# Fitting a nanobody to a flavin reductase

The target is a flavin reductase from the Micromonosporaceae, possibly just one domain of it. The binder is a 126-residue nanobody, numbered sequentially along its chain rather than by an antibody scheme.

Target sequence: MTAHVPVRPSWACAACAEDWPCDVRRAELAAEPRTSVMVFLAGHFGEAVGDLPAVPVGELYRRFLGGSSTAPARDNAKPWRRR

Starting nanobody: QVQLVESGGGLVQAGGSLRLSCAASGRTDGLRTMGWFRQAQGKEREFVATIRLIKGRTYYTNSVKGRFTISRDDATNTVYLQMNSLKPEDTAIYYCAASYFARSSYYGREDYFYYWGQGTQVTVSS

Computed backbone of the complex, before any changes:
């Protein structure tokens, strides 16, 4: 299924209602070239800034383009790692 | 952006109860998740409980299931942790945490929470 797209202006996922990009969409994007994913998400970040004024812009940057955006290794179903 | 203040910690006998409170202030309108983490002396900080602020879905680490309850008061932007049947192993500094983003796969993952309180000490004597 490729119906995991954002609903504007809430930016909920159309398929699962989680905050977009949802977990399914992030998994789909992980299979794409990193540069293409970054450009795609940067465009959406710009739209989200306009739609979500209650969220600080730095948080939206982190949501779309931040800390975990560059294909980091993930521990699915494991205890959280200490930072 | 957002400030978090914990209260309700203290000294309690094993088998007793405490209720922790976390009041959020500042830019609270967009918050999506709040929760509790704890750190015992000499140990890593660990997930305790989180709650999704829109739908109210809750998550708990296994060692507290059935004993701890996370809840929220929508009107006051306050999240509570009711801790019953306390054990000496529950002794720790308890931290409130918050995030503007909800991601269901990793509901207790520390690096998804960017705003933290100062912590409140809970001590359970045997």
């Amino acid at each position: 299924m490729t119906a995991h797209v954002p609903v504007r202006p809430s930016w909920a996922c159309a398929a699962c209602a989680e905050d977009w990009p949802c977990d399914v969409r992030r998994a789909e994007l992980a299979a794409e070239p990193r540069t293409s994913v970054m450009v795609f998400l940067a465009g959406h970040f710009g739209e989200a800034v306009g739609d979500l004024p209650a969220v600080p812009v730095g948080e939206l940057y982190r949501r779309f383009l931040g800390g975990s955006s560059t294909a980091p290794a993930r521990d699915n179903a494991k205890p959280w790692r200490r930072r | 952006q957002v400030q978090l203040v914990e209260s309700g910690g203290g000294l309690v006998q094993a088998g007793g109860s405490l209720r922790l409170s976390c009041a959020a202030s500042g830019r609270t309108d967009g918050l999506r998740t709040m929760g509790w983490f704890r750190q015992a002396q000499g140990k890593e900080r660990e997930f305790v409980a989180t709650i999704r602020l829109i739908k109210g879905r809750t998550y708990y680490t296994n060692s507290v299931k059935g004993r701890f309850t996370i809840s929220r008061d929508d009107a006051t932007n306050t999240v509570y942790l009711q801790m019953n049947s306390l054990k000496p192993e529950d002794t720790a500094i308890y931290y409130c945490a918050a995030s503007y983003f909800a991601r269901s796969s990793y509901y207790g993952r520390e690096d998804y929470f960017y705003y933290w309180g100062q912590g409140t000490q809970v001590t359970v004597s045997s």

The site mixes helix and loop, with the target's acidic Glu18, Asp19, Asp23 and Glu59 alongside its basic Arg26, Arg62 and Arg63, and a nonpolar patch at Val55 and Pro56. The nanobody meets it mainly through CDR3.

All structures and verdicts here come from computed predictions, not from measurement. Each trial is compared with the baseline, the best design up to that point. Replacements are always in the binder.

## 1. Phe101→Thr + Gly108→Thr

From what the model says, this CDR3 pair likely enhances binding. Phe101 lies against the target's Asp19, Arg26 and Arg63, whereas the smaller threonine only grazes Asp19 and Arg63. Position 108 has no lasting contact either way. The pose shifts, and the contacts do not explain the gain. Both replacements enter the baseline.

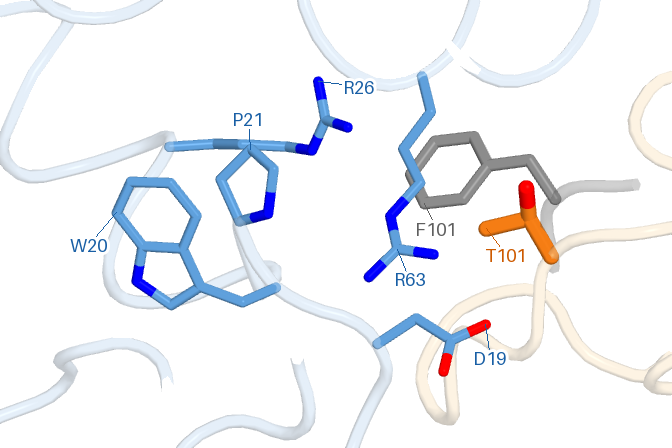
Phe101→Thr near the target's Asp19, Arg26 and Arg63, with the old side chain gray, the new one orange and target residues blue. These views use one predicted model apiece and draw its polar contacts as dashes; the text follows the consensus of the predictions, so the two can differ.

## 2. Ser105→Arg + Thr108→Asp

These replacements are a large predicted loss for binding. Ser105 hydrogen-bonds to the target's Asp23 through both backbone and hydroxyl, while Thr108 has no regular partner. The variant cannot be placed reliably. Arginine complements aspartate in charge, but may be too long for this close approach. The baseline stands.

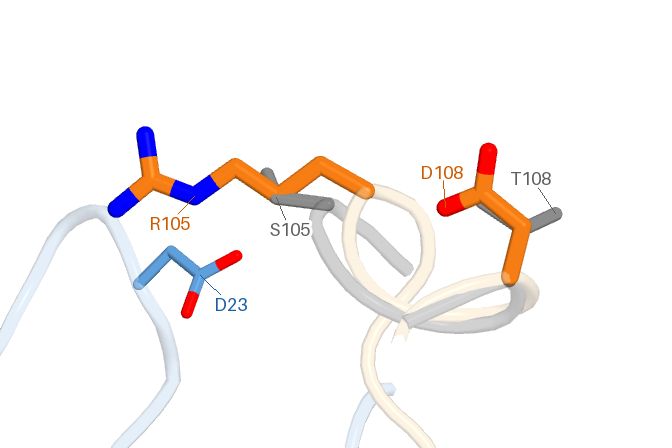
Ser105→Arg + Thr108→Asp, overlaid on the earlier pose, with the target's Asp23.

## 3. Ala102→Asn + Arg103→His

Applied to the baseline, this pair is predicted to disfavor binding strongly, and is dropped. The backbone of Ala102 hydrogen-bonds to the target's Asp19, and Arg103 forms a salt bridge with Asp23, though close to the like-charged Arg26. No dependable pose emerges. Asparagine may crowd the backbone pairing, or the mostly neutral histidine may suit Asp23 poorly.

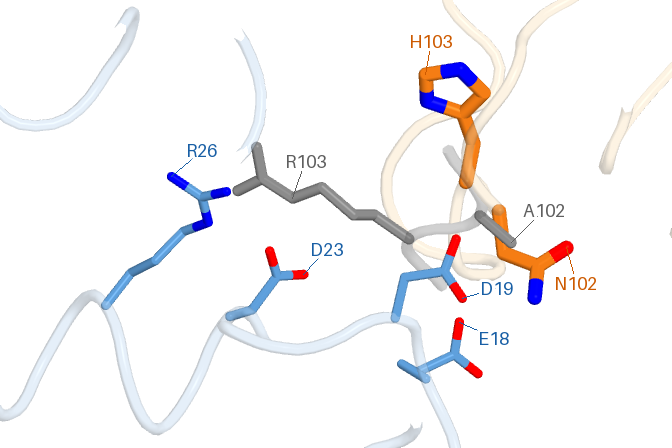
Ala102→Asn + Arg103→His, overlaid on the earlier pose, near the target's Glu18, Asp19, Asp23 and Arg26.

## 4. Arg52→Phe + Thr108→Gly

If these replacements are introduced, the predicted verdict is improvement. In CDR2, Arg52's salt bridge with the target's Glu18 gives way to a nonpolar contact between phenylalanine and Ala17. Position 108, glycine again, remains uninvolved.

As the pose shifts, the binder's Arg32 hydrogen-bonds to the target backbone at Ser10, and Lys55 does so at Cys13 and Cys16. These bonds may outweigh the contacts that Arg27, Tyr114 and Tyr115 lose with the target's Pro56, Arg62 and Glu59. Both replacements are kept.

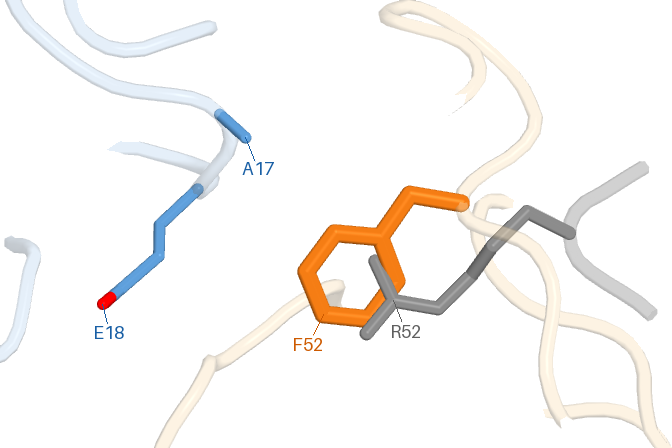
Arg52→Phe beside the target's Ala17 and Glu18.

## 5. Ile54→Gln + Thr101→Tyr

By the model's account, this pair likely has little effect on binding. CDR2 position 54 trades a slight touch on the target's Ala12 for one on Asp19. Thr101 rests against Arg63, while tyrosine also covers Asp19 and Arg26 and hydrogen-bonds to Arg26 and the Pro21 backbone. The pose shifts, restoring the contacts lost in trial 4 but giving up the binder's hold on Ser10 and Ala17. Gains and losses seem to cancel, and the baseline is unchanged.

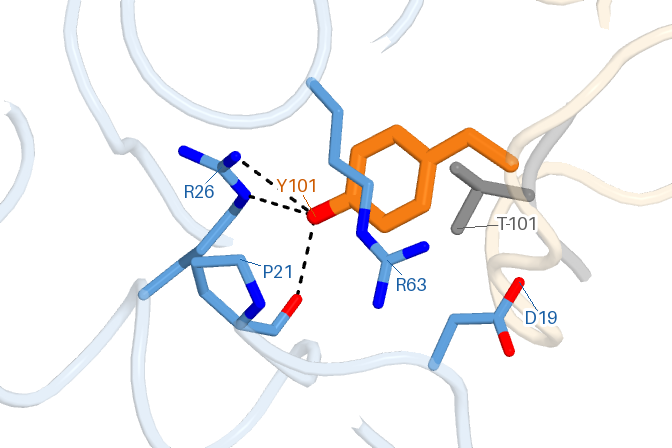
Thr101→Tyr near the target's Asp19, Pro21, Arg26 and Arg63, with the old binder overlaid on the new pose.

## 6. Thr101→Glu + Ser105→His

This combination is a heavy loss for modelled binding, and is discarded. It alters both Thr101's contact with the target's Arg63 and Ser105's bonds to Asp23, and the resulting pose is too uncertain to read. Glutamate could be repelled by Asp19, and histidine could be too bulky beside Asp23.

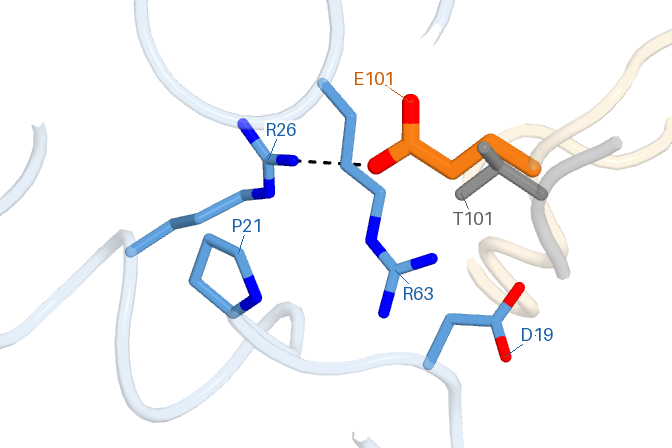
Thr101→Glu near the target's Asp19, Pro21, Arg26 and Arg63.

## 7. Thr101→Tyr + Tyr114→Asn

Applied to the baseline, these replacements favor predicted binding. In a shifted pose, Tyr101 keeps threonine's contact with the target's Arg63, lies against Glu59, and hydrogen-bonds to Glu59 and Arg62. At CDR3 position 114, a ring resting on Glu59 becomes an amide hydrogen-bonded to it. Tyr101 brought no net gain in trial 5, so its value seems to depend on its companions; the smaller Asn114 may leave it room. Both are carried forward.

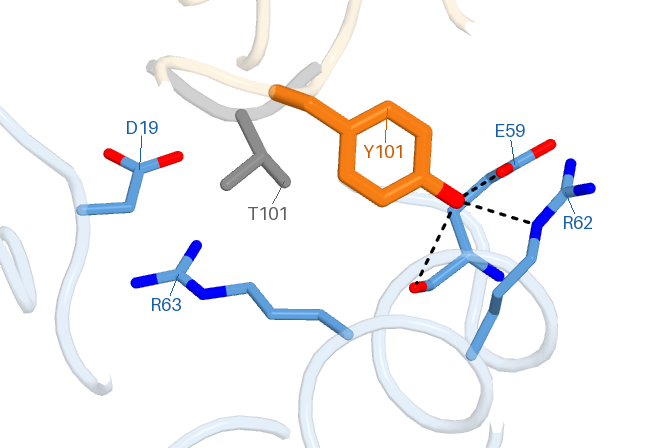
Thr101→Tyr near the target's Asp19, Glu59, Arg62 and Arg63.

## 8. Ser105→Lys + Arg109→Gly

With this pair introduced, the computed verdict is impairment, so the baseline holds. Lysine lies against the target's Asp23 without serine's hydrogen bonds, and position 109 has no stable contact before or after. The binder's Arg57 gains a salt bridge with Glu18, but contacts with Asp19, Ala17 and Cys13 lapse. Serine's short-range bonding appears more useful here than a positive charge.

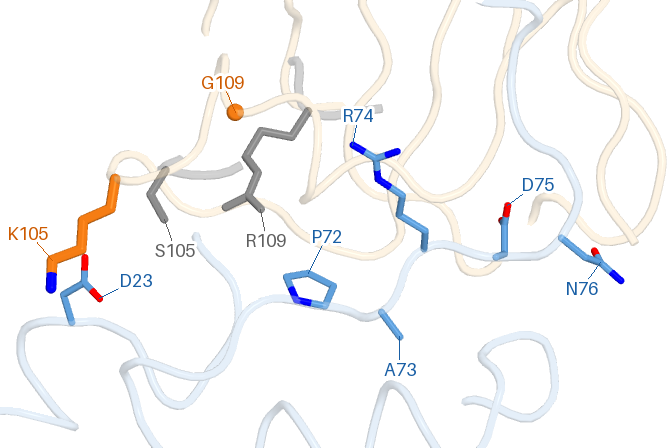
Ser105→Lys + Arg109→Gly, with the target's Asp23 and Pro72 through Asn76.

## 9. Tyr101→Thr + Tyr112→Leu

The model says these CDR3 replacements likely diminish binding sharply. Threonine forfeits Tyr101's hydrogen bonds to the target's Glu59 and Arg62, and only brushes Asp19. Leu112 skims Thr70, Ala71 and Pro72, where tyrosine had no steady contact. The pose shifts, and the lost bonds are a plausible cause, although threonine served in earlier baselines. Neither replacement is kept.

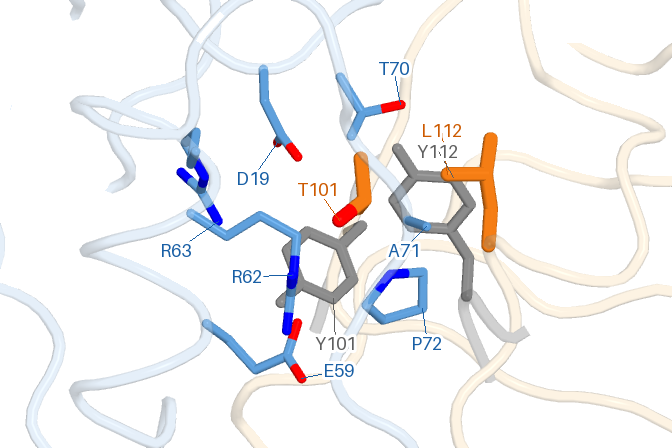
Tyr101→Thr + Tyr112→Leu, with the target's Asp19, Glu59, Arg62, Arg63 and Thr70 through Pro72.

## 10. Lys55→Ser + Tyr101→Arg + Arg103→Asn + Asp111→Glu

Together, these are a predicted gain for binding. Arg101 leaves tyrosine's hydrogen bonds behind and forms a salt bridge with the target's Asp19, despite the nearby Arg26 and Arg63. The binder's Arg32 loses its own bridge to that aspartate. Asn103 replaces the salt bridge to Asp23 with a hydrogen bond, removing a positive charge from beside Arg26.

The longer Glu111 settles against the target's Arg74, which aspartate hardly reached. Ser55 gives up lysine's bonds to Cys13 and Cys16, while the binder's Ile54 meets Ala12 in the shifted pose. Charge may be better distributed overall, but no single replacement can take the credit. All four join the baseline.

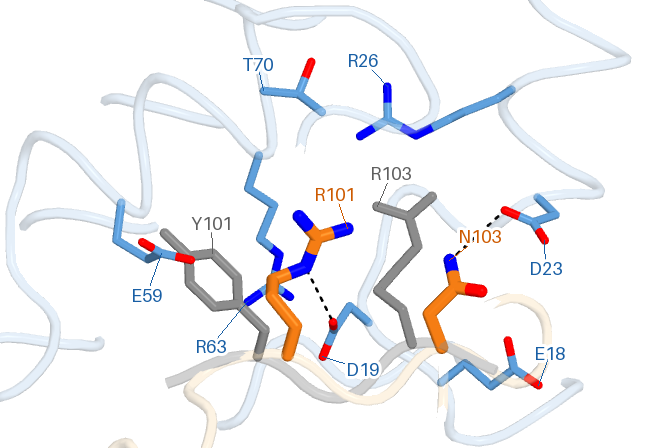
Tyr101→Arg + Arg103→Asn among the target's Glu18, Asp19, Asp23, Arg26, Glu59 and Arg63.

## 11. Tyr100→His + Tyr112→Ala

Made on the baseline, this pair strongly disfavors binding in the model and is set aside. Tyr100 covers the target's Val55, Pro56 and Glu59, and Tyr112 now lies along Thr70, Ala71 and Pro72. The variant has no trustworthy placement. Broad rings suit proline-bearing surfaces, so shrinking both probably removes useful packing.

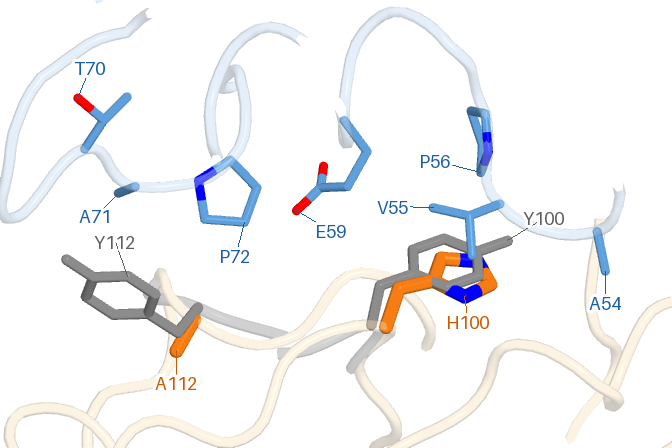
Tyr100→His + Tyr112→Ala, overlaid on the earlier pose, with the target's Val55, Pro56, Glu59 and Thr70 through Pro72.

## 12. Ser55→Phe + Tyr112→Asn

If these are introduced, the expected verdict is severe impairment. Phe55 contacts the target's Ala12 and Ala17, where serine only grazed Ala17, but Asn112 lets go of Thr70 through Pro72. The pose shifts: the binder's Tyr106 picks up Thr70, while Arg27, Ile54 and Arg101 lose packing against Ala54, Ala12 and Asp19. The new ring apparently does not compensate, and the baseline remains.

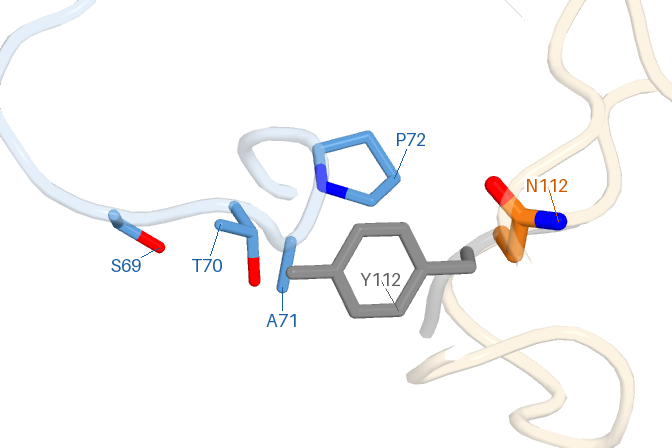
Tyr112→Asn beside the target's Ser69 through Pro72.

## 13. Arg27→Ile + Asn103→Asp

According to the model, this pair likely weakens binding greatly. In CDR1, isoleucine retains Arg27's contact with the target's Ala54 but not its hydrogen bond to the Pro53 backbone. Asp103 exchanges a hydrogen bond to Asp23 for a negative charge near both Asp23 and Glu18, which is probably repulsive. The binder's Arg101 also loses packing against Asp19. The pair is dropped.

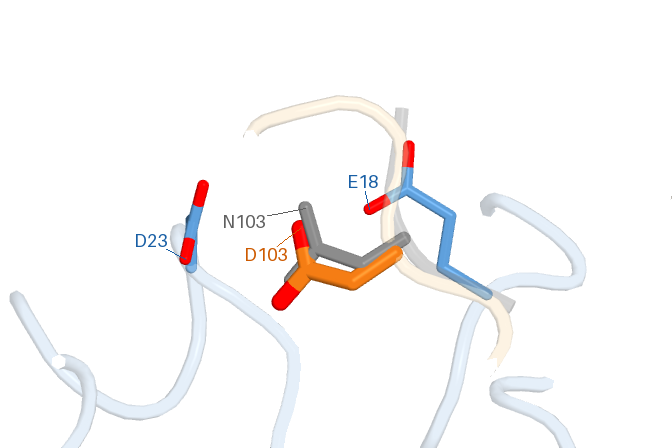
Asn103→Asp near the target's Glu18 and Asp23.

## 14. Asn103→Asp + Tyr112→Leu

This pairing is a major loss for computed binding and is not retained. Asp103 again faces the target's Glu18 and Asp23, and Leu112 fails to hold Thr70 through Pro72. In the shifted pose, the binder's Ser104 bonds to Asp23, but Arg101 again loses packing against Asp19. The recurrence casts suspicion on Asp103, though it is never tested alone.

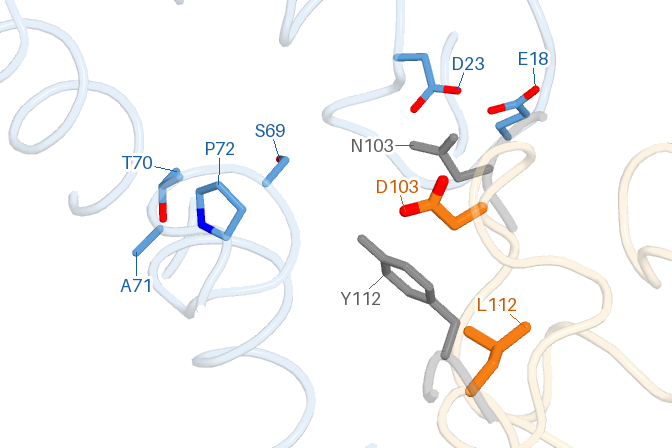
Asn103→Asp + Tyr112→Leu, with the target's Glu18, Asp23 and Ser69 through Pro72.

## 15. Arg101→Lys + Asn103→Arg

Applied to the baseline, these replacements are predicted to disfavor binding markedly. Lys101 keeps neither of arginine's contacts with the target's Asp19 and Arg63. In a different pose, Arg103 bridges to Asp19 in place of asparagine's bond to Asp23. Arg103 worked in earlier baselines, so the fault may lie with lysine, which lacks arginine's flat bonding group, or with the combination. The baseline stays.

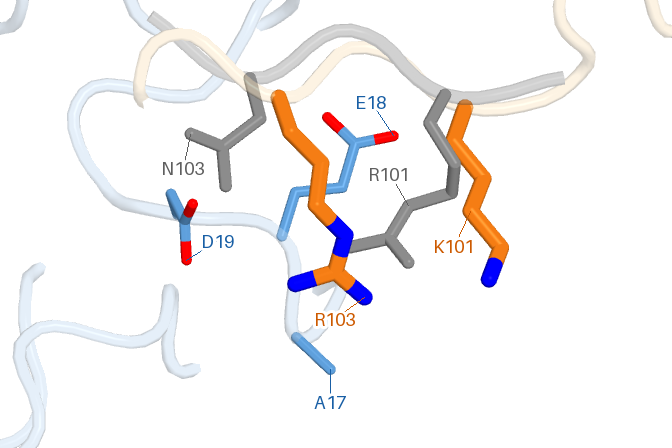
Arg101→Lys + Asn103→Arg near the target's Ala17, Glu18 and Asp19, with the old binder overlaid on the new pose.

## 16. Asp29→Gly + Phe52→Tyr + Tyr100→Arg + Ser104→Ile

With these four introduced, the modelled verdict is substantial impairment, and none is kept. Asp29 and Phe52 only skim the target's Ala54 and Glu18. Tyr100, however, covers Val55, Pro56 and Glu59, and Ser104 bonds to Glu18 through backbone and hydroxyl. No credible pose results; losing that ring and that hydroxyl are the likeliest causes.

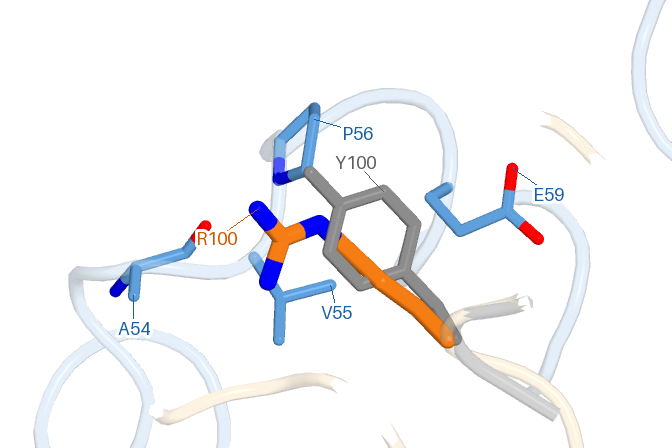
Tyr100→Arg, overlaid on the earlier pose, near the target's Ala54, Val55, Pro56 and Glu59.

## The resulting design

The best design comes from trial 10, with a confidently modelled interface and far better predicted binding than the start. Its net changes are Arg52→Phe + Lys55→Ser + Phe101→Arg + Arg103→Asn + Asp111→Glu + Tyr114→Asn.

Final nanobody: QVQLVESGGGLVQAGGSLRLSCAASGRTDGLRTMGWFRQAQGKEREFVATIFLISGRTYYTNSVKGRFTISRDDATNTVYLQMNSLKPEDTAIYYCAASYRANSSYYGREEYFNYWGQGTQVTVSS

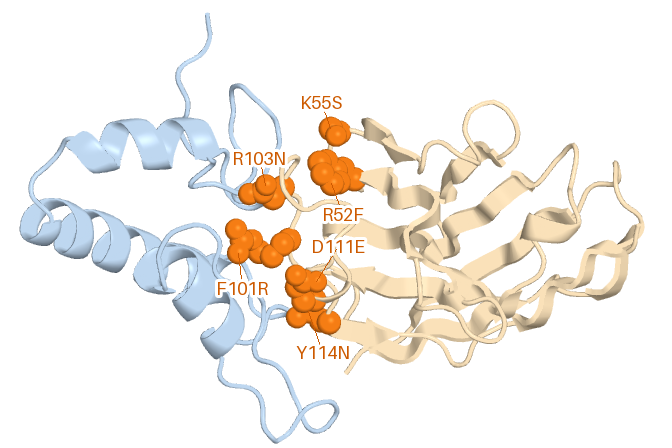
The final complex, with the target pale blue, the binder pale orange and side chains that differ from the start as orange spheres.

## What this target wants

The predictions favor a CDR3 that hydrogen-bonds closely to the target's acidic residues. The backbone of the binder's Ala102 pairs with Asp19, Ser104 serves Glu18, and Asn103 and Ser105 serve Asp23. Position 101 accepts several side chains depending on context; alongside Asn103, arginine bridges to Asp19.

They also favor tyrosines at binder positions 100 and 112, covering the surfaces around the target's Pro56 and Pro72. At the edges, the binder's Asn114 bonds to Glu59, Glu111 meets Arg74, Ile54 rests on Ala12, and Arg27 and Arg32 bond to target backbone.

Since replacements were always tested together, the cautions are inferences. The predictions argue against acids at binder positions 101 and 103, bulky side chains at 102, 104 and 105, and giving up either tyrosine. Opposite charge alone seems insufficient: the side chain must also fit the distance to its partner.